Engineer: The target is NADH dehydrogenase [ubiquinone] 1 alpha subcomplex subunit 8-A, from Magnoliopsida.

Target sequence: MEANAAVDGTGNPIPTSAVLTASAKHIGIRCMPENMAFLKCKKNDPNPEKCLEKGRDVTRCVLGLLKDLHQRCPKEMDAYVGCMYYYTNEFELCRKEQEAFEKVCPLK

Starting nanobody, numbered sequentially rather than by an antibody scheme: QLQLVESGGGLVQAGGSLRLSCTASGSVYGQGWFRQGPGKEREFVAYIIFAGGKTIYADSVKGRFTISRDNAKNTLYLQMNSLKSEDTAVYYCAAQSSIYQDRDVWGKGTRVTVSS

Structure prediction before any mutation:
Amino acid sequence: MEANAAVDGTGNPIPTSAVLTASAKHIGIRCMPENMAFLKCKKNDPNPEKCLEKGRDVTRCVLGLLKDLHQRCPKEMDAYVGCMYYYTNEFELCRKEQEAFEKVCPLK
Amino acid sequence: QLQLVESGGGLVQAGGSLRLSCTASGSVYGQGWFRQGPGKEREFVAYIIFAGGKTIYADSVKGRFTISRDNAKNTLYLQMNSLKSEDTAVYYCAAQSSIYQDRDVWGKGTRVTVSS
Repeated sequence: MEANAAVDGTGNPIPTSAVLTASAKHIGIRCMPENMAFLKCKKNDPNPEKCLEKGRDVTRCVLGLLKDLHQRCPKEMDAYVGCMYYYTNEFELCRKEQEAFEKVCPLK
Repeated sequence: QLQLVESGGGLVQAGGSLRLSCTASGSVYGQGWFRQGPGKEREFVAYIIFAGGKTIYADSVKGRFTISRDNAKNTLYLQMNSLKSEDTAVYYCAAQSSIYQDRDVWGKGTRVTVSS
């Protein structure tokens, strides 16, 4: 069983630490409105139950983005995710994989 | 079970700098810092979604504090510059273990004392 896979056997994204770390720049750009709404809520109310609705918006955006990335650059994403999993999210040890991933799936 | 360990607190003179660390034992999506000063309720300081992602700061620390993350070490940082006596507090790390936005997990805190 591949713990480092970006998607499960049916193609659904698996938001593991490695997957989220590999995709973090893309998430920050594409899910900016959802992330900002969530962060603003956290700024005003530390009670996590007050921000559940905005949290669900983040979840929906992130999962959609992860599916889109894997559809567009599956090999490069899997390689970067695998590297991040193997080295426990060590960014410097996965620079080649990151560059390949970002070349095929640009941050725009 | 996600656990958070803060470190880096201490005694520092006003105008000085201090860097807090929070190492997580597992996956996190968002992390932040909260603080509780003597006789005060816990208040928000800063929060970040991922390394280099979106951040937000309390107005009282904007421009003086910087939140950041080292993904390889699974460690959250708070760089505190231009410290003031009102920054004296126990600083708590909080984190969300997934994108599903369950309850925050809290560390035990690290004490910062800013002297005049």

Analyst: Every structure and binding outcome here comes from computation, not measurement.

Engineer: The first variant swaps binder serine 27 to asparagine and aspartate 104 to proline. Ser27 hydrogen-bonds to the backbone of target Ser17, and Asp104 forms a salt bridge with target Lys42. Does this undermine what the starting baseline does well?

Analyst: Yes, it undermines predicted binding, and no reliable pose emerges. Proline cannot keep the salt bridge, which may matter, but either swap could be responsible.

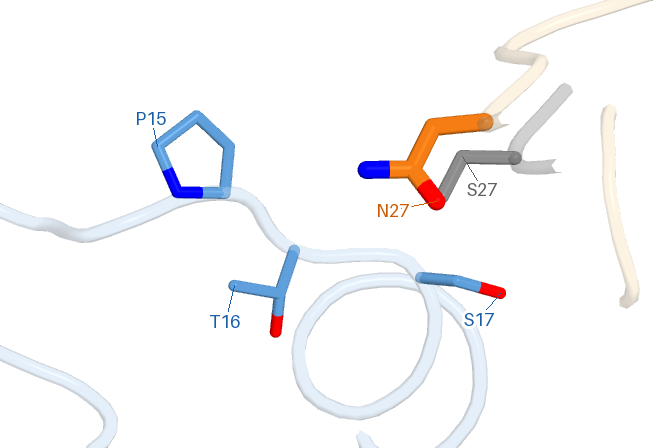
Serine 27 to asparagine near target Pro15, Thr16 and Ser17, with the old side chain gray, the new orange and target residues blue. Dashes in these pictures mark polar contacts in a single prediction; the text goes by what most predictions agree on, which may be fewer bonds.

Engineer: Where does glutamine 96 to phenylalanine with aspartate 104 to tyrosine land? Gln96 rests against target Phe38, and Asp104 pairs with target Lys42.

Analyst: Below the baseline in the predictions, with its placement uncertain. Both variants so far remove Asp104's charge, a plausible shared cause, though neither isolates it.

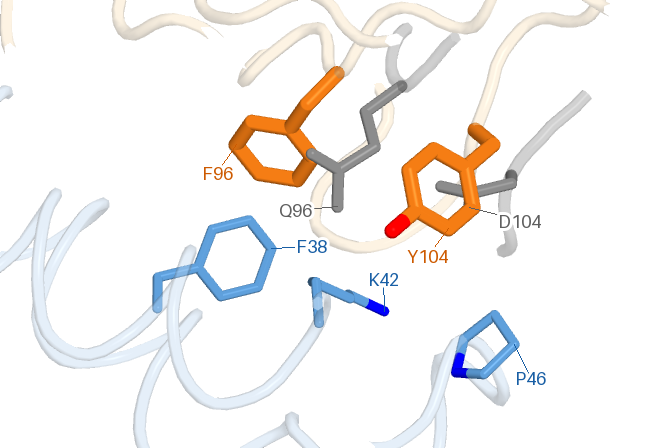
Glutamine 96 to phenylalanine and aspartate 104 to tyrosine, with target Phe38, Lys42 and Pro46.

Engineer: Should I expect alanine 51 to tyrosine with threonine 55 to methionine to leave binding intact? Ala51 has no consistent contact, and Thr55 grazes target Leu39.

Analyst: Expect a change for the better, so both swaps enter the baseline. Tyr51 lies against target Leu20, Thr21 and Ala24, while Met55 still only grazes Leu39. Binder Arg103 also gains a salt bridge to target Glu49. The ring probably covers helix surface that alanine cannot reach, although the swaps share the credit.

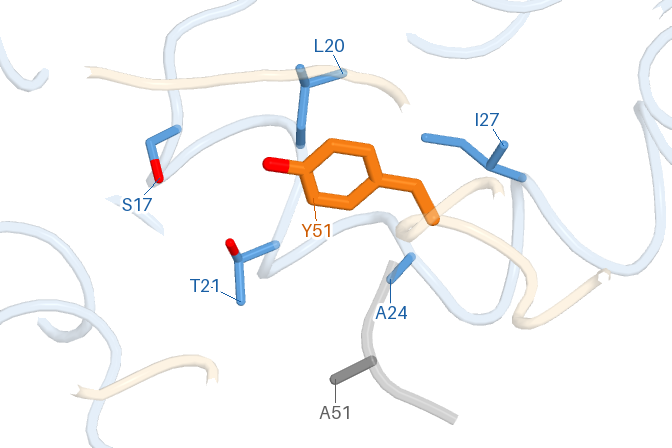
Alanine 51 to tyrosine near target Leu20, Thr21 and Ala24, with the old binder overlaid on the new pose.

Engineer: What verdict would you give arginine 103 to leucine? Arg103 now leans on target Glu49 and pairs with its charge.

Analyst: Strongly unfavourable; predicted binding drops sharply, and the pose is unresolved. Leucine offers glutamate no positive partner, which likely explains the loss.

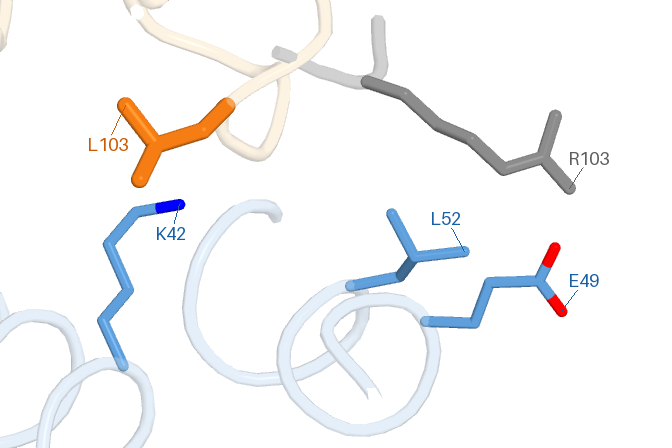
Arginine 103 to leucine, overlaid on the earlier pose near target Lys42, Glu49 and Leu52.

Engineer: Does glycine 52 to serine undermine the baseline? Gly52 just brushes target Ala24 and Gly28.

Analyst: Yes, severely, according to the prediction, which gives no dependable pose. There may be no room for a side chain, or the loop may need glycine's backbone freedom. Those faint contacts don't settle it.

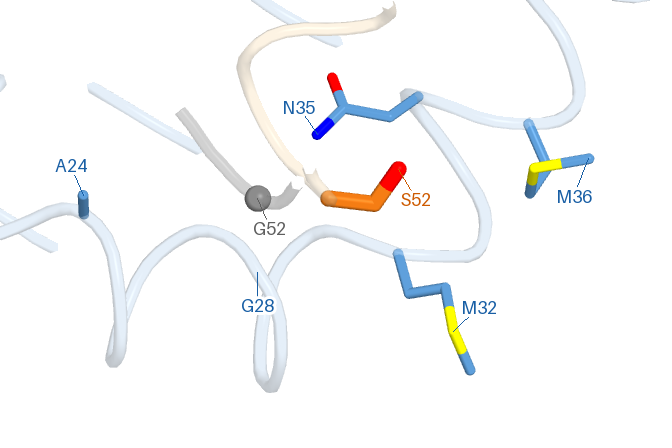
Glycine 52 to serine, overlaid on the earlier pose near target Ala24, Gly28 and Met32.

Engineer: Where does glutamine 101 to tyrosine land? Gln101 makes no lasting contact in this baseline.

Analyst: Above it in predicted binding, so the swap is kept. Tyr101 meets target Phe38, Leu52 and Gly55. An aromatic ring probably suits that largely nonpolar patch better than a flexible amide.

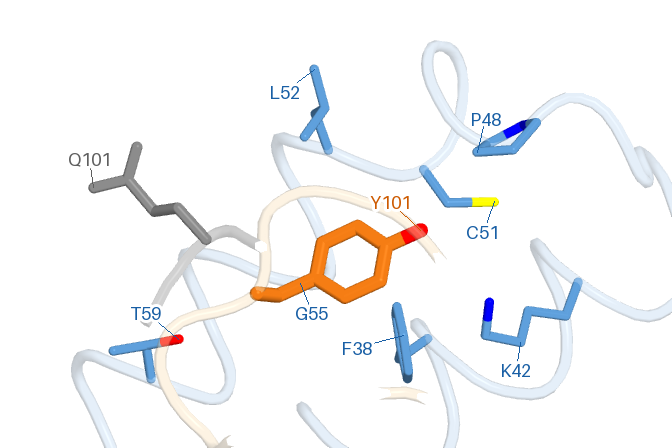
Glutamine 101 to tyrosine, with target Phe38, Leu52 and Gly55.

Engineer: Should isoleucine 56 to valine leave binding intact? Ile56 sits against target Leu39, Lys40 and Lys43.

Analyst: Expect a change for the worse. Val56 touches target Met36 and Leu39 but neither lysine. Binder Tyr101 trades target Leu52 for Val58, and binder Lys62 is no longer near the like charge of target Lys43. That relief seems insufficient to offset the shorter side chain's lost packing against the lysines.

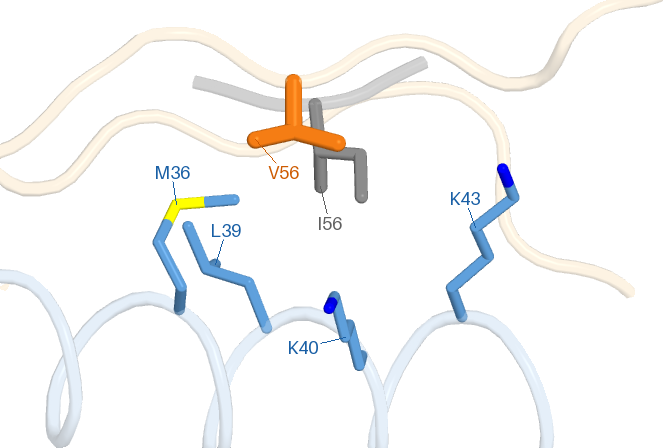
Isoleucine 56 to valine, with target Met36, Leu39, Lys40 and Lys43.

Engineer: What is your verdict on tyrosine 101 to threonine with arginine 103 to tyrosine? Tyr101 covers target Phe38, Leu52 and Gly55, while Arg103 bridges to target Glu49.

Analyst: Very unfavourable; modelled binding falls steeply, with no trustworthy pose. Losing Arg103's charge could be enough, judging by the leucine swap there, so threonine's effect is unclear.

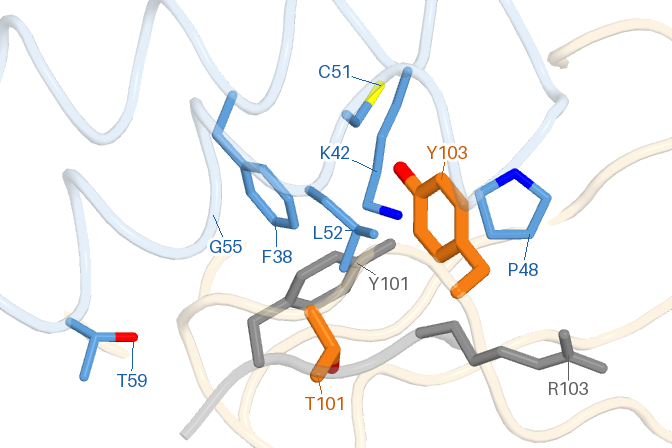
Tyrosine 101 to threonine and arginine 103 to tyrosine, overlaid on the earlier pose near target Phe38, Lys42 and Leu52.

Engineer: Does tyrosine 47 to alanine with tyrosine 101 to glutamate undermine the baseline? Tyr47 contacts target Leu39 and Lys42, and Tyr101 covers the patch around target Phe38.

Analyst: Yes, predicted binding is far worse, and the binder cannot be placed reliably. Removing two rings and putting a charge beside a nonpolar patch could both contribute.

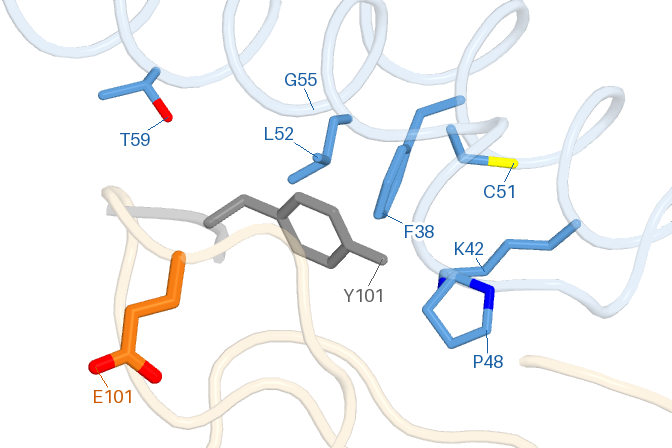
Tyrosine 101 to glutamate, overlaid on the earlier pose near target Phe38, Leu52 and Gly55.

Engineer: Where does tyrosine 47 to isoleucine with isoleucine 56 to tryptophan land? Both old residues touch target Leu39, with Tyr47 also reaching target Lys42, and Ile56 target Lys40 and Lys43.

Analyst: Far below the baseline in the predictions, without a settled pose. Both replacements are hydrophobic, so I suspect this helix face also demands a particular shape. Either swap might spoil the fit.

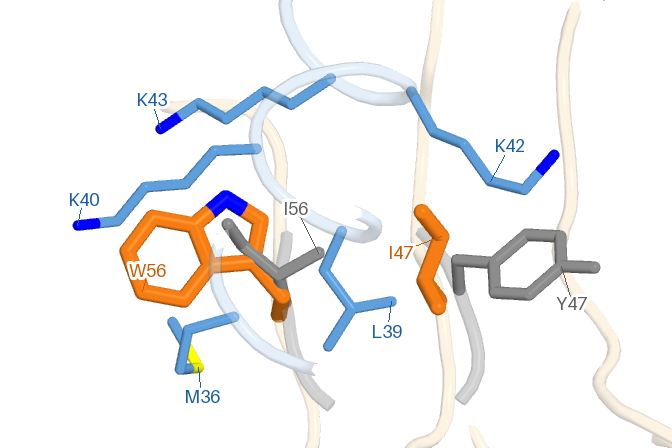
Tyrosine 47 to isoleucine and isoleucine 56 to tryptophan, overlaid on the earlier pose near target Leu39, Lys42 and Lys43.

Engineer: Should I expect lysine 54 to serine with tyrosine 101 to isoleucine to change binding? Lys54 touches target Met36, and Tyr101 still meets target Phe38, Leu52 and Gly55.

Analyst: Yes, the predicted change is for the better, and both swaps join the baseline. Ser54 keeps the Met36 contact, while Ile101 has no consistent partner, so the contacts don't explain the gain. A small, neutral residue may sit more comfortably at 54, and the ring at 101 appears dispensable here.

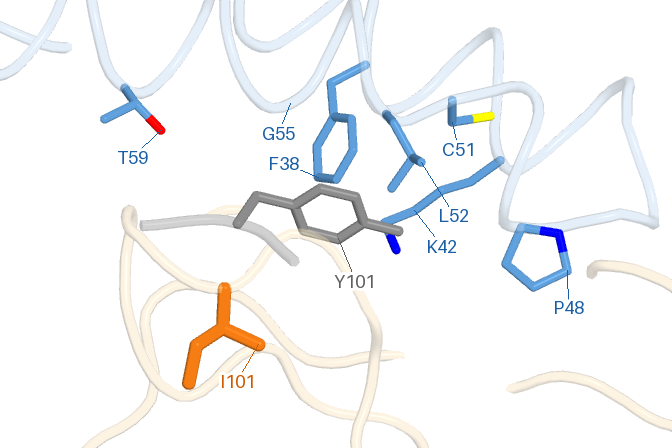
Tyrosine 101 to isoleucine, with target Phe38, Leu52 and Gly55.

Engineer: How would you judge isoleucine 56 to tyrosine with glutamine 96 to serine? Ile56 lies along target Leu39, Lys40 and Lys43, and Gln96 against target Phe38.

Analyst: Unfavourable; computed binding goes down a long way, leaving the pose uncertain. Tyrosine may be too bulky at 56, or serine too short at 96.

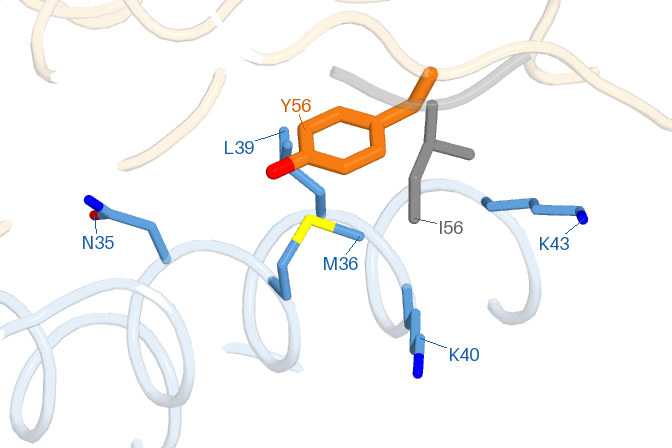
Isoleucine 56 to tyrosine, overlaid on the earlier pose near target Leu39, Lys40 and Lys43.

Engineer: Do tyrosine 29 to leucine and tyrosine 51 to leucine together undermine the baseline? Tyr29 hydrogen-bonds to target Asn35 and touches target Val58. Tyr51 spans target Leu20, Thr21, Ala24 and Ile27.

Analyst: Yes, the predicted loss is large. Leu29 makes no stable contact, and Leu51 retains only Thr21. Binder Asp102 picks up target Phe38, but binder Ile99 loses target Val62. The leucines probably lack the rings' reach, and leucine has no hydroxyl to offer Asn35.

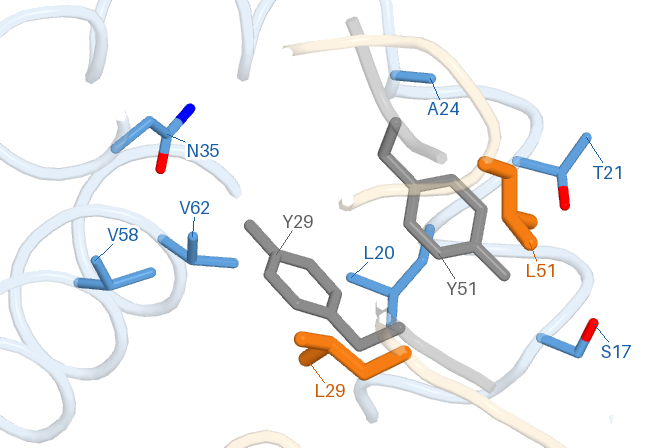
Tyrosines 29 and 51 to leucine, with target Leu20, Thr21, Asn35 and Val58.

Engineer: Where does glutamine 96 to serine with aspartate 102 to isoleucine land? Gln96 contacts target Phe38, while Asp102 skims target Leu52.

Analyst: Far below the baseline, as modelled, with no clear placement. Every variant replacing Gln96 has lost ground, suggesting that its fit against Phe38 matters, but each carries a second swap.

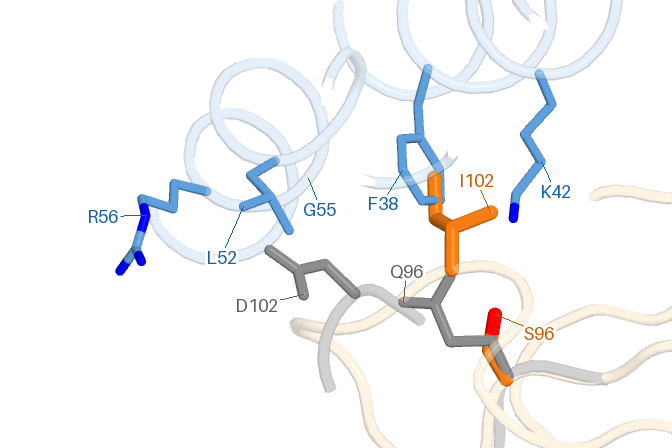
Glutamine 96 to serine and aspartate 102 to isoleucine, overlaid on the earlier pose near target Phe38 and Leu52.

Engineer: Would tyrosine 51 to isoleucine alone leave binding intact? That replaces the ring lying across target Leu20, Thr21, Ala24 and Ile27.

Analyst: No, expect it to worsen. Ile51 loses Thr21 while keeping the others, and binder Arg103 gains contact with target Pro48. This isolates position 51, where a broad ring seems to cover the helix better than a branched aliphatic chain.

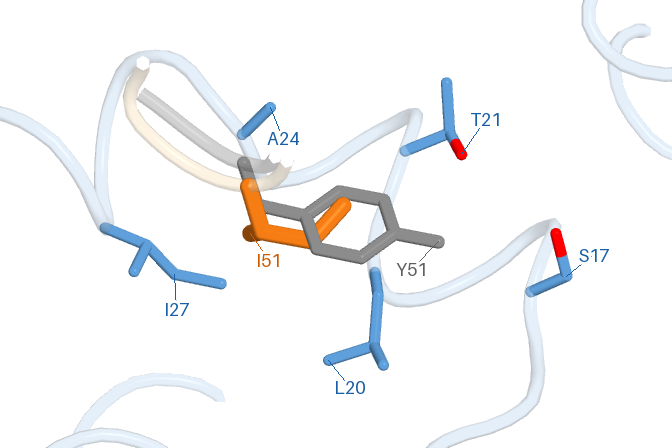
Tyrosine 51 to isoleucine, with target Leu20, Thr21, Ala24 and Ile27.

Engineer: What verdict goes to tyrosine 47 to arginine with tyrosine 100 to proline? Tyr47 rests on target Leu39 and Lys42, and Tyr100 on target Pro15, Thr59 and Leu63.

Analyst: Heavily unfavourable for predicted binding, and no convincing pose appears. Arginine could repel Lys42, while proline removes an aromatic surface and may distort the loop. Their effects can't be separated.

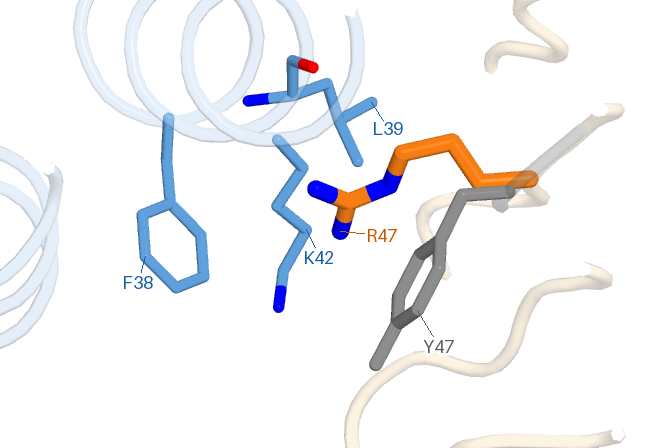
Tyrosine 47 to arginine, overlaid on the earlier pose near target Phe38, Leu39 and Lys42.

Engineer: Does tyrosine 29 to tryptophan undermine the baseline? Tyr29 has its hydrogen bond to target Asn35 and its contact with target Val58.

Analyst: No, it keeps pace in the predictions, though the baseline retains tyrosine. Trp29 gives up the hydrogen bond and touches target Leu20 and Val58, while binder Tyr51 loses target Ala24 and Ile27. The added packing may roughly balance those losses.

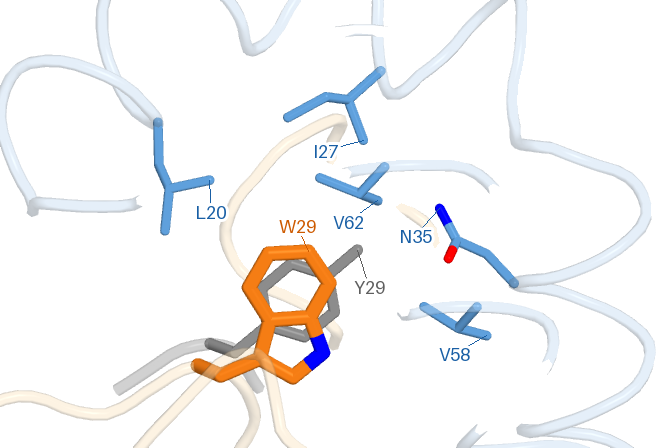
Tyrosine 29 to tryptophan, with target Leu20, Asn35 and Val58.

Engineer: Where does tyrosine 29 to tryptophan land when combined with serine 54 to lysine? Tyr29 engages target Asn35 and Val58, and Ser54 touches target Met36.

Analyst: Far below the baseline in predicted binding. Trp29 touches only Val58, Lys54 contacts target Met32 instead of Met36, and binder Tyr51 loses target Ile27. Since tryptophan alone is about neutral, lysine appears to be the liability, at least alongside Trp29. Its length or charge may suit these methionines poorly.

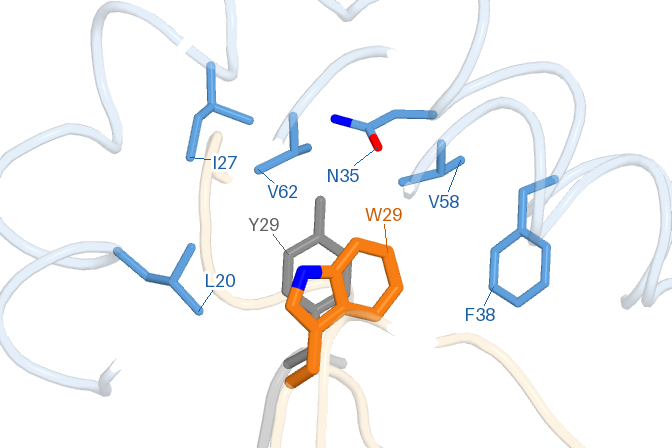
Tyrosine 29 to tryptophan, with target Leu20, Ile27, Asn35 and Val58.

Engineer: Which design comes out best overall?

Analyst: The one carrying alanine 51 to tyrosine, lysine 54 to serine, threonine 55 to methionine and glutamine 101 to isoleucine. It is predicted to bind far better than the start, with a confidently modelled interface.

Its sequence is: QLQLVESGGGLVQAGGSLRLSCTASGSVYGQGWFRQGPGKEREFVAYIIFYGGSMIYADSVKGRFTISRDNAKNTLYLQMNSLKSEDTAVYYCAAQSSIYIDRDVWGKGTRVTVSS

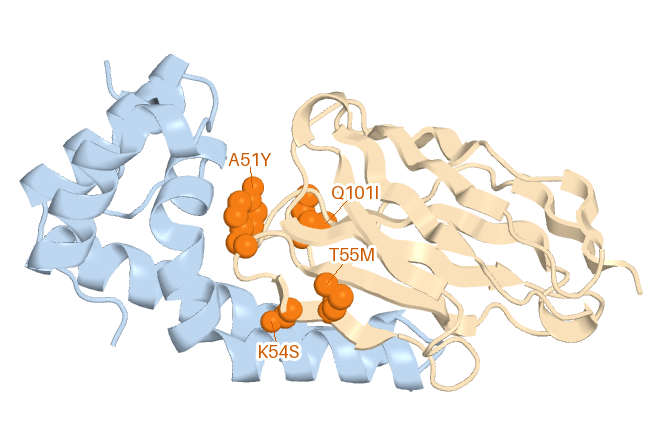
The whole final complex, with the target pale blue, the binder pale orange and side chains that differ from the start as orange spheres.

Engineer: So what does this target want from a binder?

Analyst: The predictions favour well-fitted nonpolar packing on its helices. Single swaps support tyrosine at binder position 51, against target Leu20, Thr21, Ala24 and Ile27, and isoleucine at 56, against target Leu39, Lys40 and Lys43. They also favour glycine at 52, while position 29 accepts tyrosine or tryptophan. Small, neutral serine looks preferable at 54, and position 101 need not be aromatic.

Binder Tyr47 on target Leu39 and Lys42, binder Gln96 on target Phe38, and binder Tyr100 on target Pro15, Thr59 and Leu63 look worth keeping, though that evidence comes from paired swaps. Binder Phe44, Ile49 and Ile99 add hydrophobic contacts but are untested.

The predictions also favour complementary charges, with binder Asp104 facing target Lys42 and the untested binder Asp59 facing target Lys43. Keep binder Arg103 too: replacing it is costly, even though its bridge to target Glu49 is not among the final design's contacts. Avoid removing those charges, shrinking the side chains at 29, 47, 51 or 56, adding bulk at 52 or 56, or returning lysine to 54.